User: Which surface of the target, a CENP-V/GFA domain-containing protein, does this nanobody cover?

Target: MALDGHCMCGAVTWTYSGDVTRNLVCHCADCQRATSAPFTAFLGMRPGQLRWTGDIRHYESSPNTFRGFCPSCGTRLYFRSDRWPDEVHVHAATLTDPDDYQPDAQVLMRSRLKWLDRLPSIPAHEGFQRAPADRPAVEDG

Starting nanobody: QLQLVESGGGLVQAGGSMRLSCAASRNLIRFIAGWHRQAPGKQRELVAKIIAKLLIYADSVKGRFTISRDNTKNTVYLQMNSLKVEDTAVYYCAAREFRGGEYYWGQGTQVTVSS

Predicted starting complex, target first:
Amino acid sequence: MALDGHCMCGAVTWTYSGDVTRNLVCHCADCQRATSAPFTAFLGMRPGQLRWTGDIRHYESSPNTFRGFCPSCGTRLYFRSDRWPDEVHVHAATLTDPDDYQPDAQVLMRSRLKWLDRLPSIPAHEGFQRAPADRPAVEDG
Amino acid sequence: QLQLVESGGGLVQAGGSMRLSCAASRNLIRFIAGWHRQAPGKQRELVAKIIAKLLIYADSVKGRFTISRDNTKNTVYLQMNSLKVEDTAVYYCAAREFRGGEYYWGQGTQVTVSS
């Protein structure tokens, strides 16, 4: 029913009690810059049903367009714009359980990085590609 | 790695109260911690969890159960008031690092609510 999430350090948390209005992956250049990643996933939410705890800082990336983040750990949290006053987009990877996310659309495909087409076919490793030198084995991500 | 041990379960009459404890082998400051339960023949379900300062409860227990934590004792508590027969289940303590990874589970404690 309700969704919840948090930043990397836990200083910021969120809960959402409404219906998800959008469920999409965005390939635009601004999202790539904001996350330092080839794309990001969003949950579209109604602002009145989204509750935050903790201190969030924002960057105004263009007039009346804001990108929120945790000032303690840098986690990117939301995107909103006055062009869509009834929506806020929360980065889906901040869900407490991100594997529950299932996107149903992709947007801004004109900026999609072409090399993404090769991801299923490039070599994949369950852990680090190369073990750290001269150290005990460590737990991988 | 992280060991979780539940205690405090048992038999209680409907309308009564009970407090469960979960002792952790290390502090839980950077963990999501919580309680889940599993009734016979049903899937395990969330009862309550703590994410930093945020407390989240299942709808079925709101107003009756309170989750809390004592970081100096590495212990998570579940205070259960106004117990109902439907609360009968094995209660599990669970924790996971904020950074992700797998959940650590306790072995569970039985709570039986009789009418």

Expert: It covers strands and a loop near the target's N-terminus, plus a neighbouring acidic stretch. All structures and binding effects here are computed, not measured, and may be mistaken. Numbering is sequential along each chain rather than following an antibody scheme. Each candidate is compared with the parent sequence, the best design so far.

User: How would the binder fare with G101R?

Expert: Far better, by prediction. In CDR3, Gly101 has no lasting contact, whereas arginine forms a salt bridge with target Asp99, plausibly exploiting that acidic stretch. This candidate becomes the parent sequence.

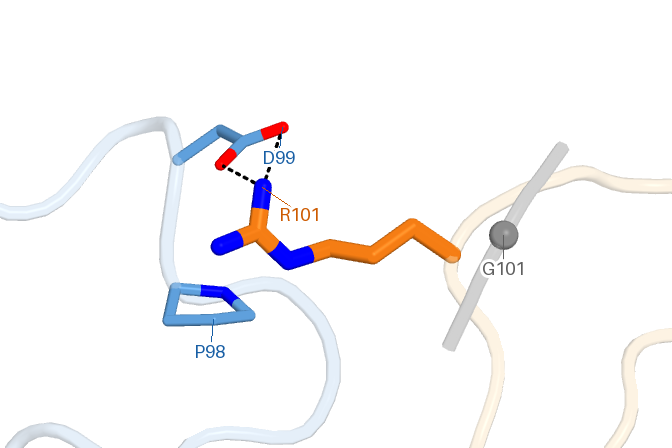
G101R beside target Pro98 and Asp99, with the old residue gray, the new orange and the target blue. The close-ups each come from a single predicted structure, whose polar contacts are dashed; some don't hold up in repeat predictions, and the text doesn't count them.

User: Does I56R with F98I outperform the parent sequence?

Expert: No, they are predicted to perform alike. In CDR2, Arg56 turns packing against target Asp4 into a salt bridge and reaches Thr15. In CDR3, Ile98 keeps phenylalanine's contacts with target His6 and Gly10 but loses Cys9. Gains and losses may cancel, and neither replacement is kept.

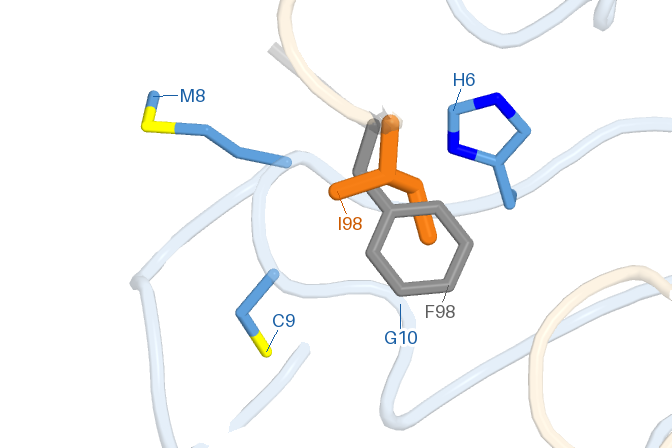
F98I beside target His6, Met8, Cys9 and Gly10.

User: After K49E, is binding more or less avid?

Expert: Far less avid, the predictions suggest. Lys49 in CDR2 pairs with target Asp4, and glutamate would put like charges together. That repulsion may explain why the candidate cannot be reliably placed on the target.

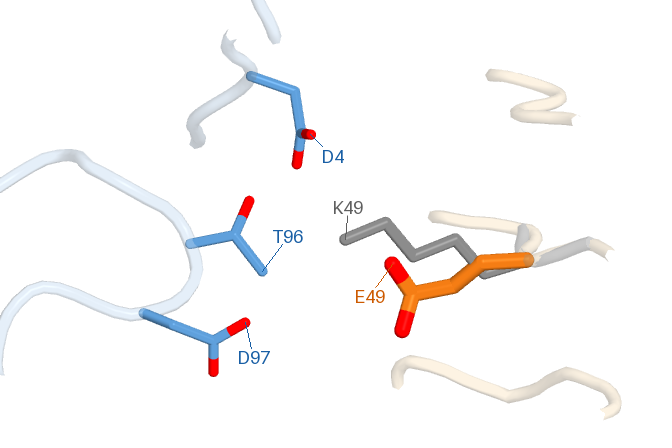
K49E overlaid on the parent's pose, near target Asp4, Thr96 and Asp97.

User: Is R96N with R101T stronger, weaker or unchanged?

Expert: Much weaker, as modelled. Binder Arg96 hydrogen-bonds to target His6 and the Thr96 backbone and pairs with Asp97, while binder Arg101 pairs with Asp99. With both CDR3 residues shorter and neutral, no convincing complex emerges, though their effects cannot be separated.

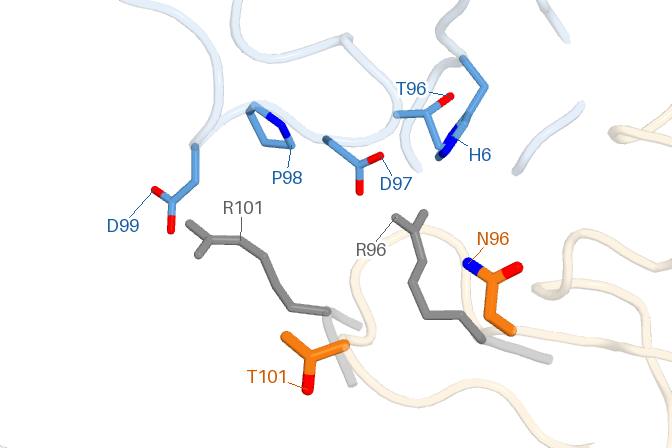
R96N and R101T beside target His6 and Thr96 through Asp99.

User: Should I expect I56H with R96L to change binding?

Expert: Yes, expect a large change for the worse. Histidine replaces the isoleucine lying against target Asp4, and leucine cannot reproduce binder Arg96's hydrogen bonds or salt bridge. The latter seems the likelier cause, but the binding arrangement is too uncertain to tell.

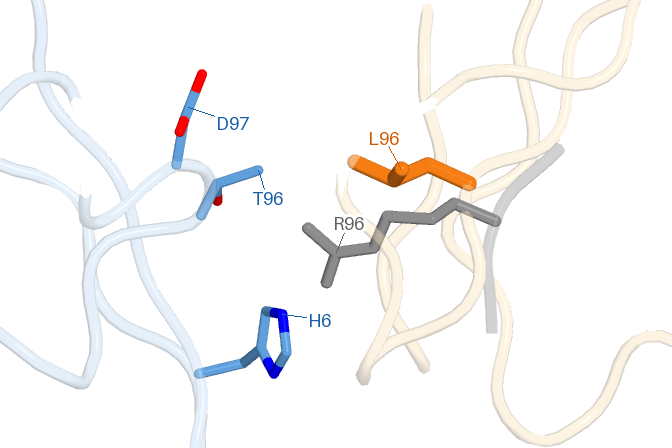
R96L beside target His6, Thr96 and Asp97.

User: How does I51V affect the bound state?

Expert: It is predicted to be destabilised. Ile51 in CDR2 touches target His6 and Thr13, while valine, one carbon smaller, reaches only His6. Binder Arg96 also loses its salt bridge with target Asp97, so the extra bulk may help seat the wider interface.

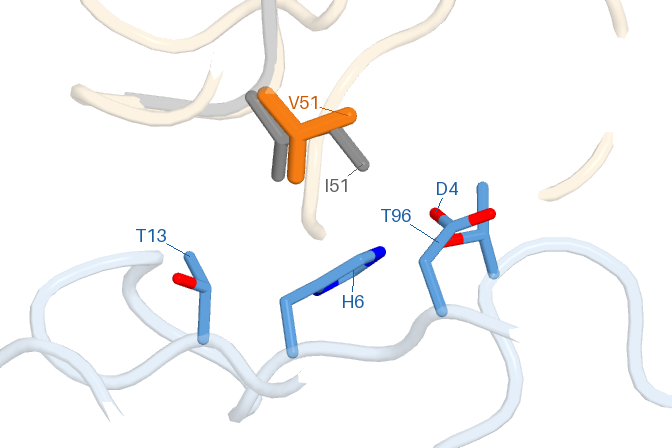
I51V beside target Asp4, His6, Thr13 and Thr96.

User: How would a candidate carrying R96K and R101L fare?

Expert: Likely better, according to the predictions. Lys96 keeps the hydrogen bond to the target's Thr96 backbone but gives up His6 and Asp97. Leu101 trades the salt bridge with target Asp99 for packing against Pro98, whose nonpolar ring suits leucine. That packing may outweigh the lost polar contacts, but neither replacement earns the credit alone. Both enter the parent sequence.

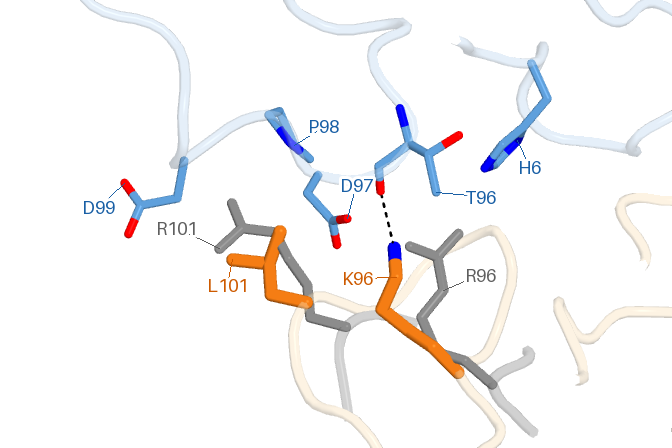
R96K and R101L beside target His6 and Thr96 through Asp99.

User: Does I56T with L101R beat that parent sequence?

Expert: No, it is predicted to underperform. Thr56 only grazes target Asp4, where isoleucine packs. Arg101 exchanges leucine's fit against target Pro98 for glancing contacts with Pro98, Asp99 and Asp140, without regaining its salt bridge. Looser packing at either site could be responsible.

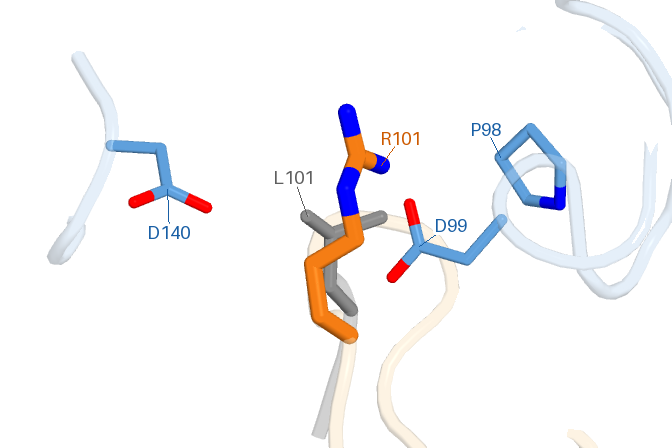
L101R beside target Pro98, Asp99 and Asp140.

User: With L54R and Y103W, does the nanobody bind more or less avidly?

Expert: Less avidly, as computed. Leu54 in CDR2 lies across target Thr13 and Thr15, while arginine keeps only Thr15. In CDR3, Trp103 preserves tyrosine's hydrogen bond to target Asp97 but not its packing. Both larger side chains seem to fit less closely.

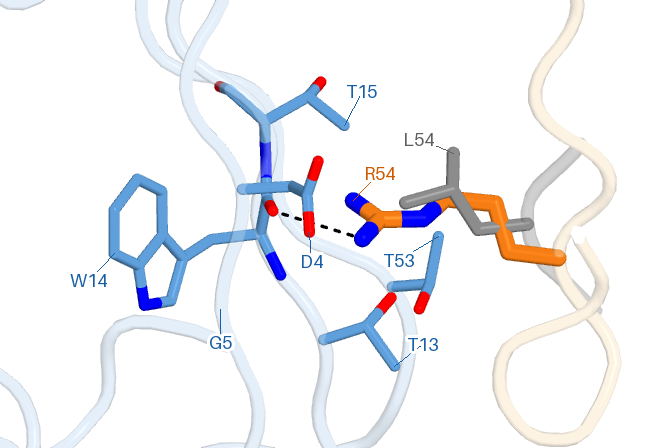
L54R near target Asp4, Thr13, Trp14 and Thr15.

User: Where does I32L belong: stronger, weaker or no change?

Expert: No change is predicted. Ile32 in CDR1 rests against target His6, while leucine just brushes His6 and Thr96, suggesting that this particular contact is dispensable. The parent sequence stays.

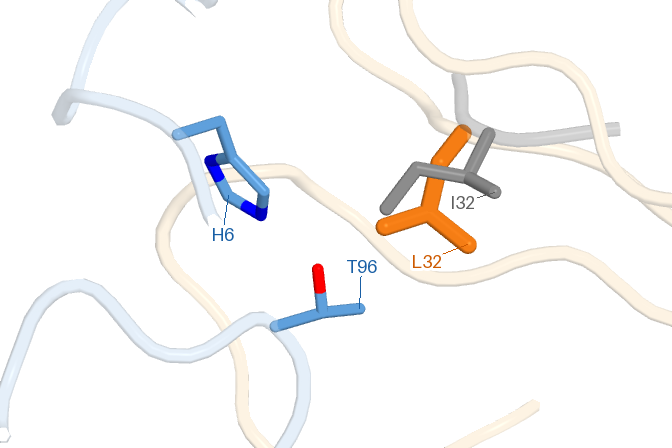
I32L beside target His6 and Thr96.

User: Would K96L leave binding intact or change it?

Expert: It is expected to make binding far worse, and the nanobody finds no dependable placement. Leucine cannot donate lysine's hydrogen bond to the target's Thr96 backbone, and it removes a positive charge near an acidic surface. Either loss may matter.

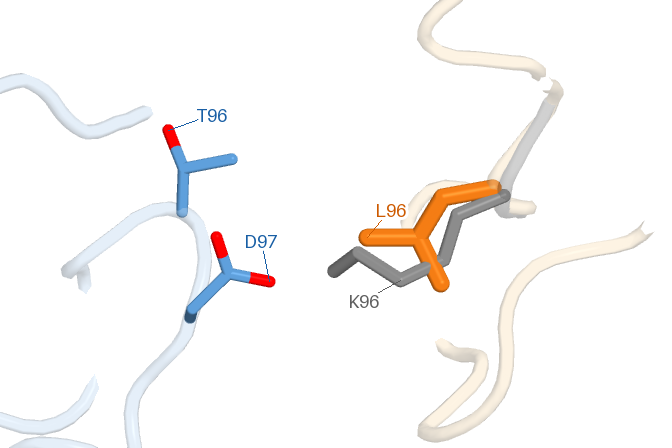
K96L overlaid on the parent's pose, near target Thr96 and Asp97.

User: What do K96Y and Y103N together do to the bound state?

Expert: They greatly destabilise it in the prediction. The binder loses the lysine that bonds to target Thr96 and the aromatic side chain that packs and hydrogen-bonds with Asp97. No trustworthy arrangement shows what the new residues do.

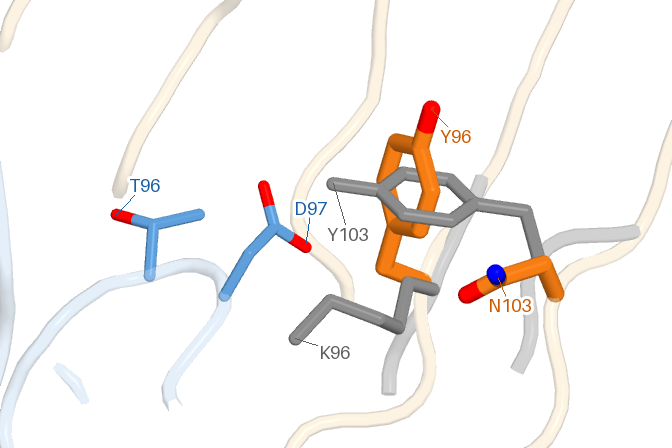
K96Y and Y103N overlaid on the parent's pose, near target Thr96 and Asp97.

User: How would K96S compare with the parent sequence?

Expert: Far worse, by prediction, with no well-defined complex. Serine can donate a hydrogen bond but is uncharged and probably too short to reach the target's Thr96 backbone. Polarity alone appears insufficient.

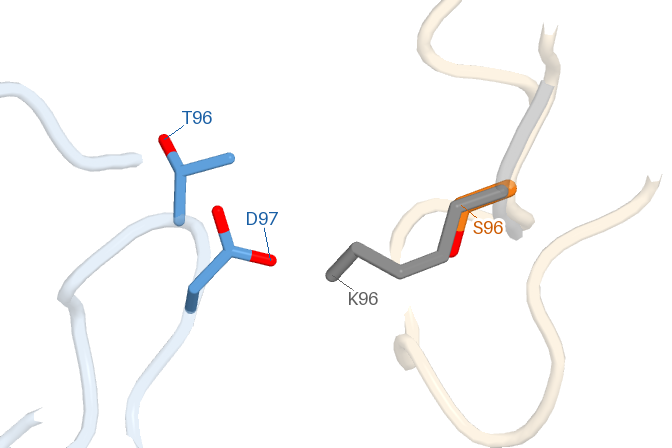
K96S overlaid on the parent's pose, near target Thr96 and Asp97.

User: Does R99S outperform the parent sequence?

Expert: No, their computed binding is similar. Arg99 in CDR3 leans on target Met8, and serine makes no persistent contact, so that packing seems to contribute little. The parent sequence keeps arginine.

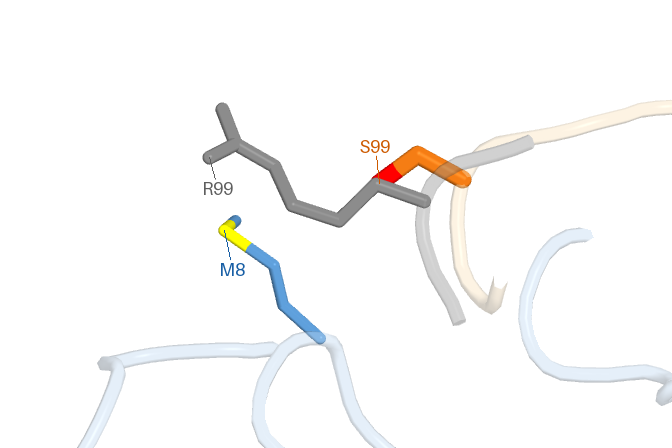
R99S beside target Met8.

User: After I32V, is binding more or less avid?

Expert: More avid, the modelling suggests. The binder's contact moves from target His6 to Thr96. A smaller branched side chain may settle better here, since the larger leucine only skims both. Val32 joins the parent sequence.

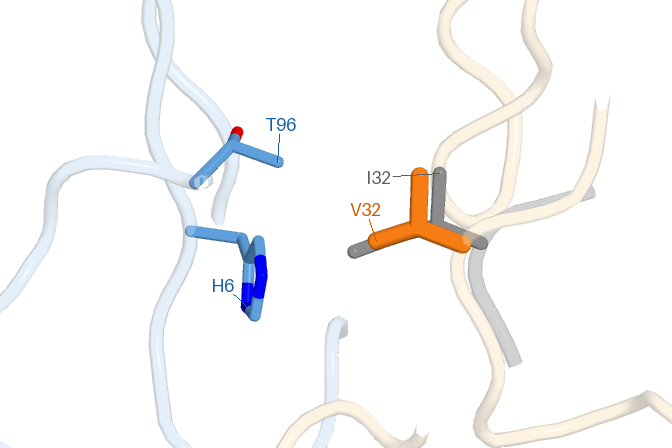
I32V beside target His6 and Thr96.

User: Is I51P with F98L stronger, weaker or unchanged?

Expert: Much weaker, as predicted. Binder Pro51 keeps target Thr96 but loses His6, and proline may distort the CDR2 backbone. Binder Leu98 keeps target His6 but loses Cys9 and Gly10. A new salt bridge from binder Lys49 to target Asp97 and a hydrogen bond from binder Lys53 to the target's Ala11 backbone apparently fail to compensate.

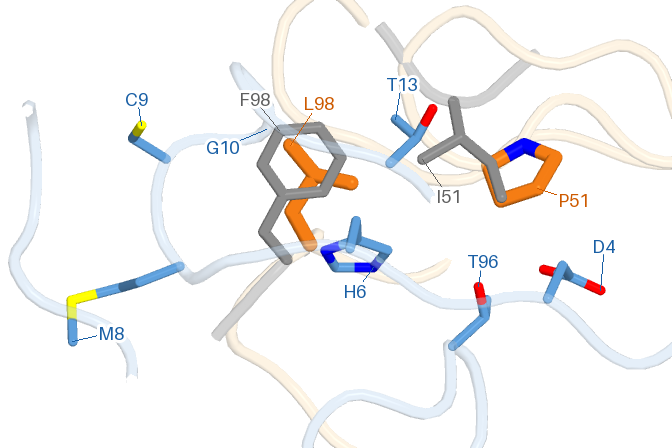
I51P and F98L near target His6, Cys9, Gly10 and Thr96.

User: Which design comes out best overall?

Expert: The one carrying I32V, R96K and G101L relative to the start. Its predicted binding is far better than the starting nanobody's, with moderate confidence in the interface.

Final nanobody: QLQLVESGGGLVQAGGSMRLSCAASRNLIRFVAGWHRQAPGKQRELVAKIIAKLLIYADSVKGRFTISRDNTKNTVYLQMNSLKVEDTAVYYCAAKEFRGLEYYWGQGTQVTVSS

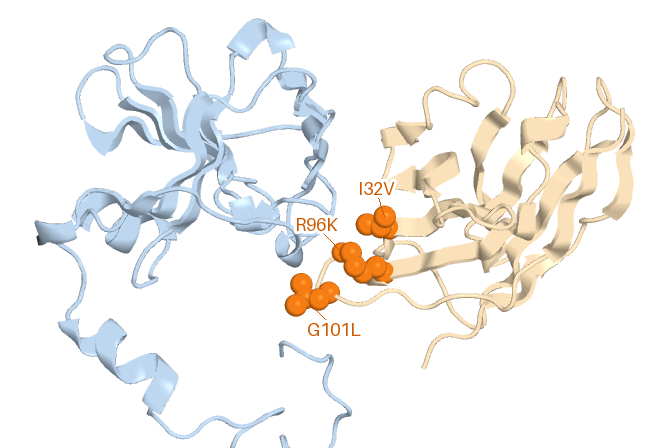
The whole final complex, with the target pale blue, the binder pale orange and side chains that differ from the start as orange spheres.

User: What does this target want from a binder?

Expert: The predictions most clearly favour long, positive side chains at binder positions 49 and 96: lysine facing target Asp4, and lysine or arginine reaching the target's Thr96 backbone.

Around these, they favour closely fitted nonpolar residues, with binder Val32 against target Thr96 and binder Ile51 against His6 and Thr96. With less certainty, because the evidence comes from paired replacements, they also favour the binder's Leu54 on target Thr13 and Thr15, its Ile56 on Asp4, its Phe98 across His6, Cys9 and Gly10, its Leu101 on Pro98, and its Tyr103 on Asp97. Binder position 99 tolerates serine.

They argue against a negative charge at binder position 49, neutral residues at 96 and a smaller side chain at 51. Additional salt bridges do not reliably improve predicted binding when packing is lost along the way.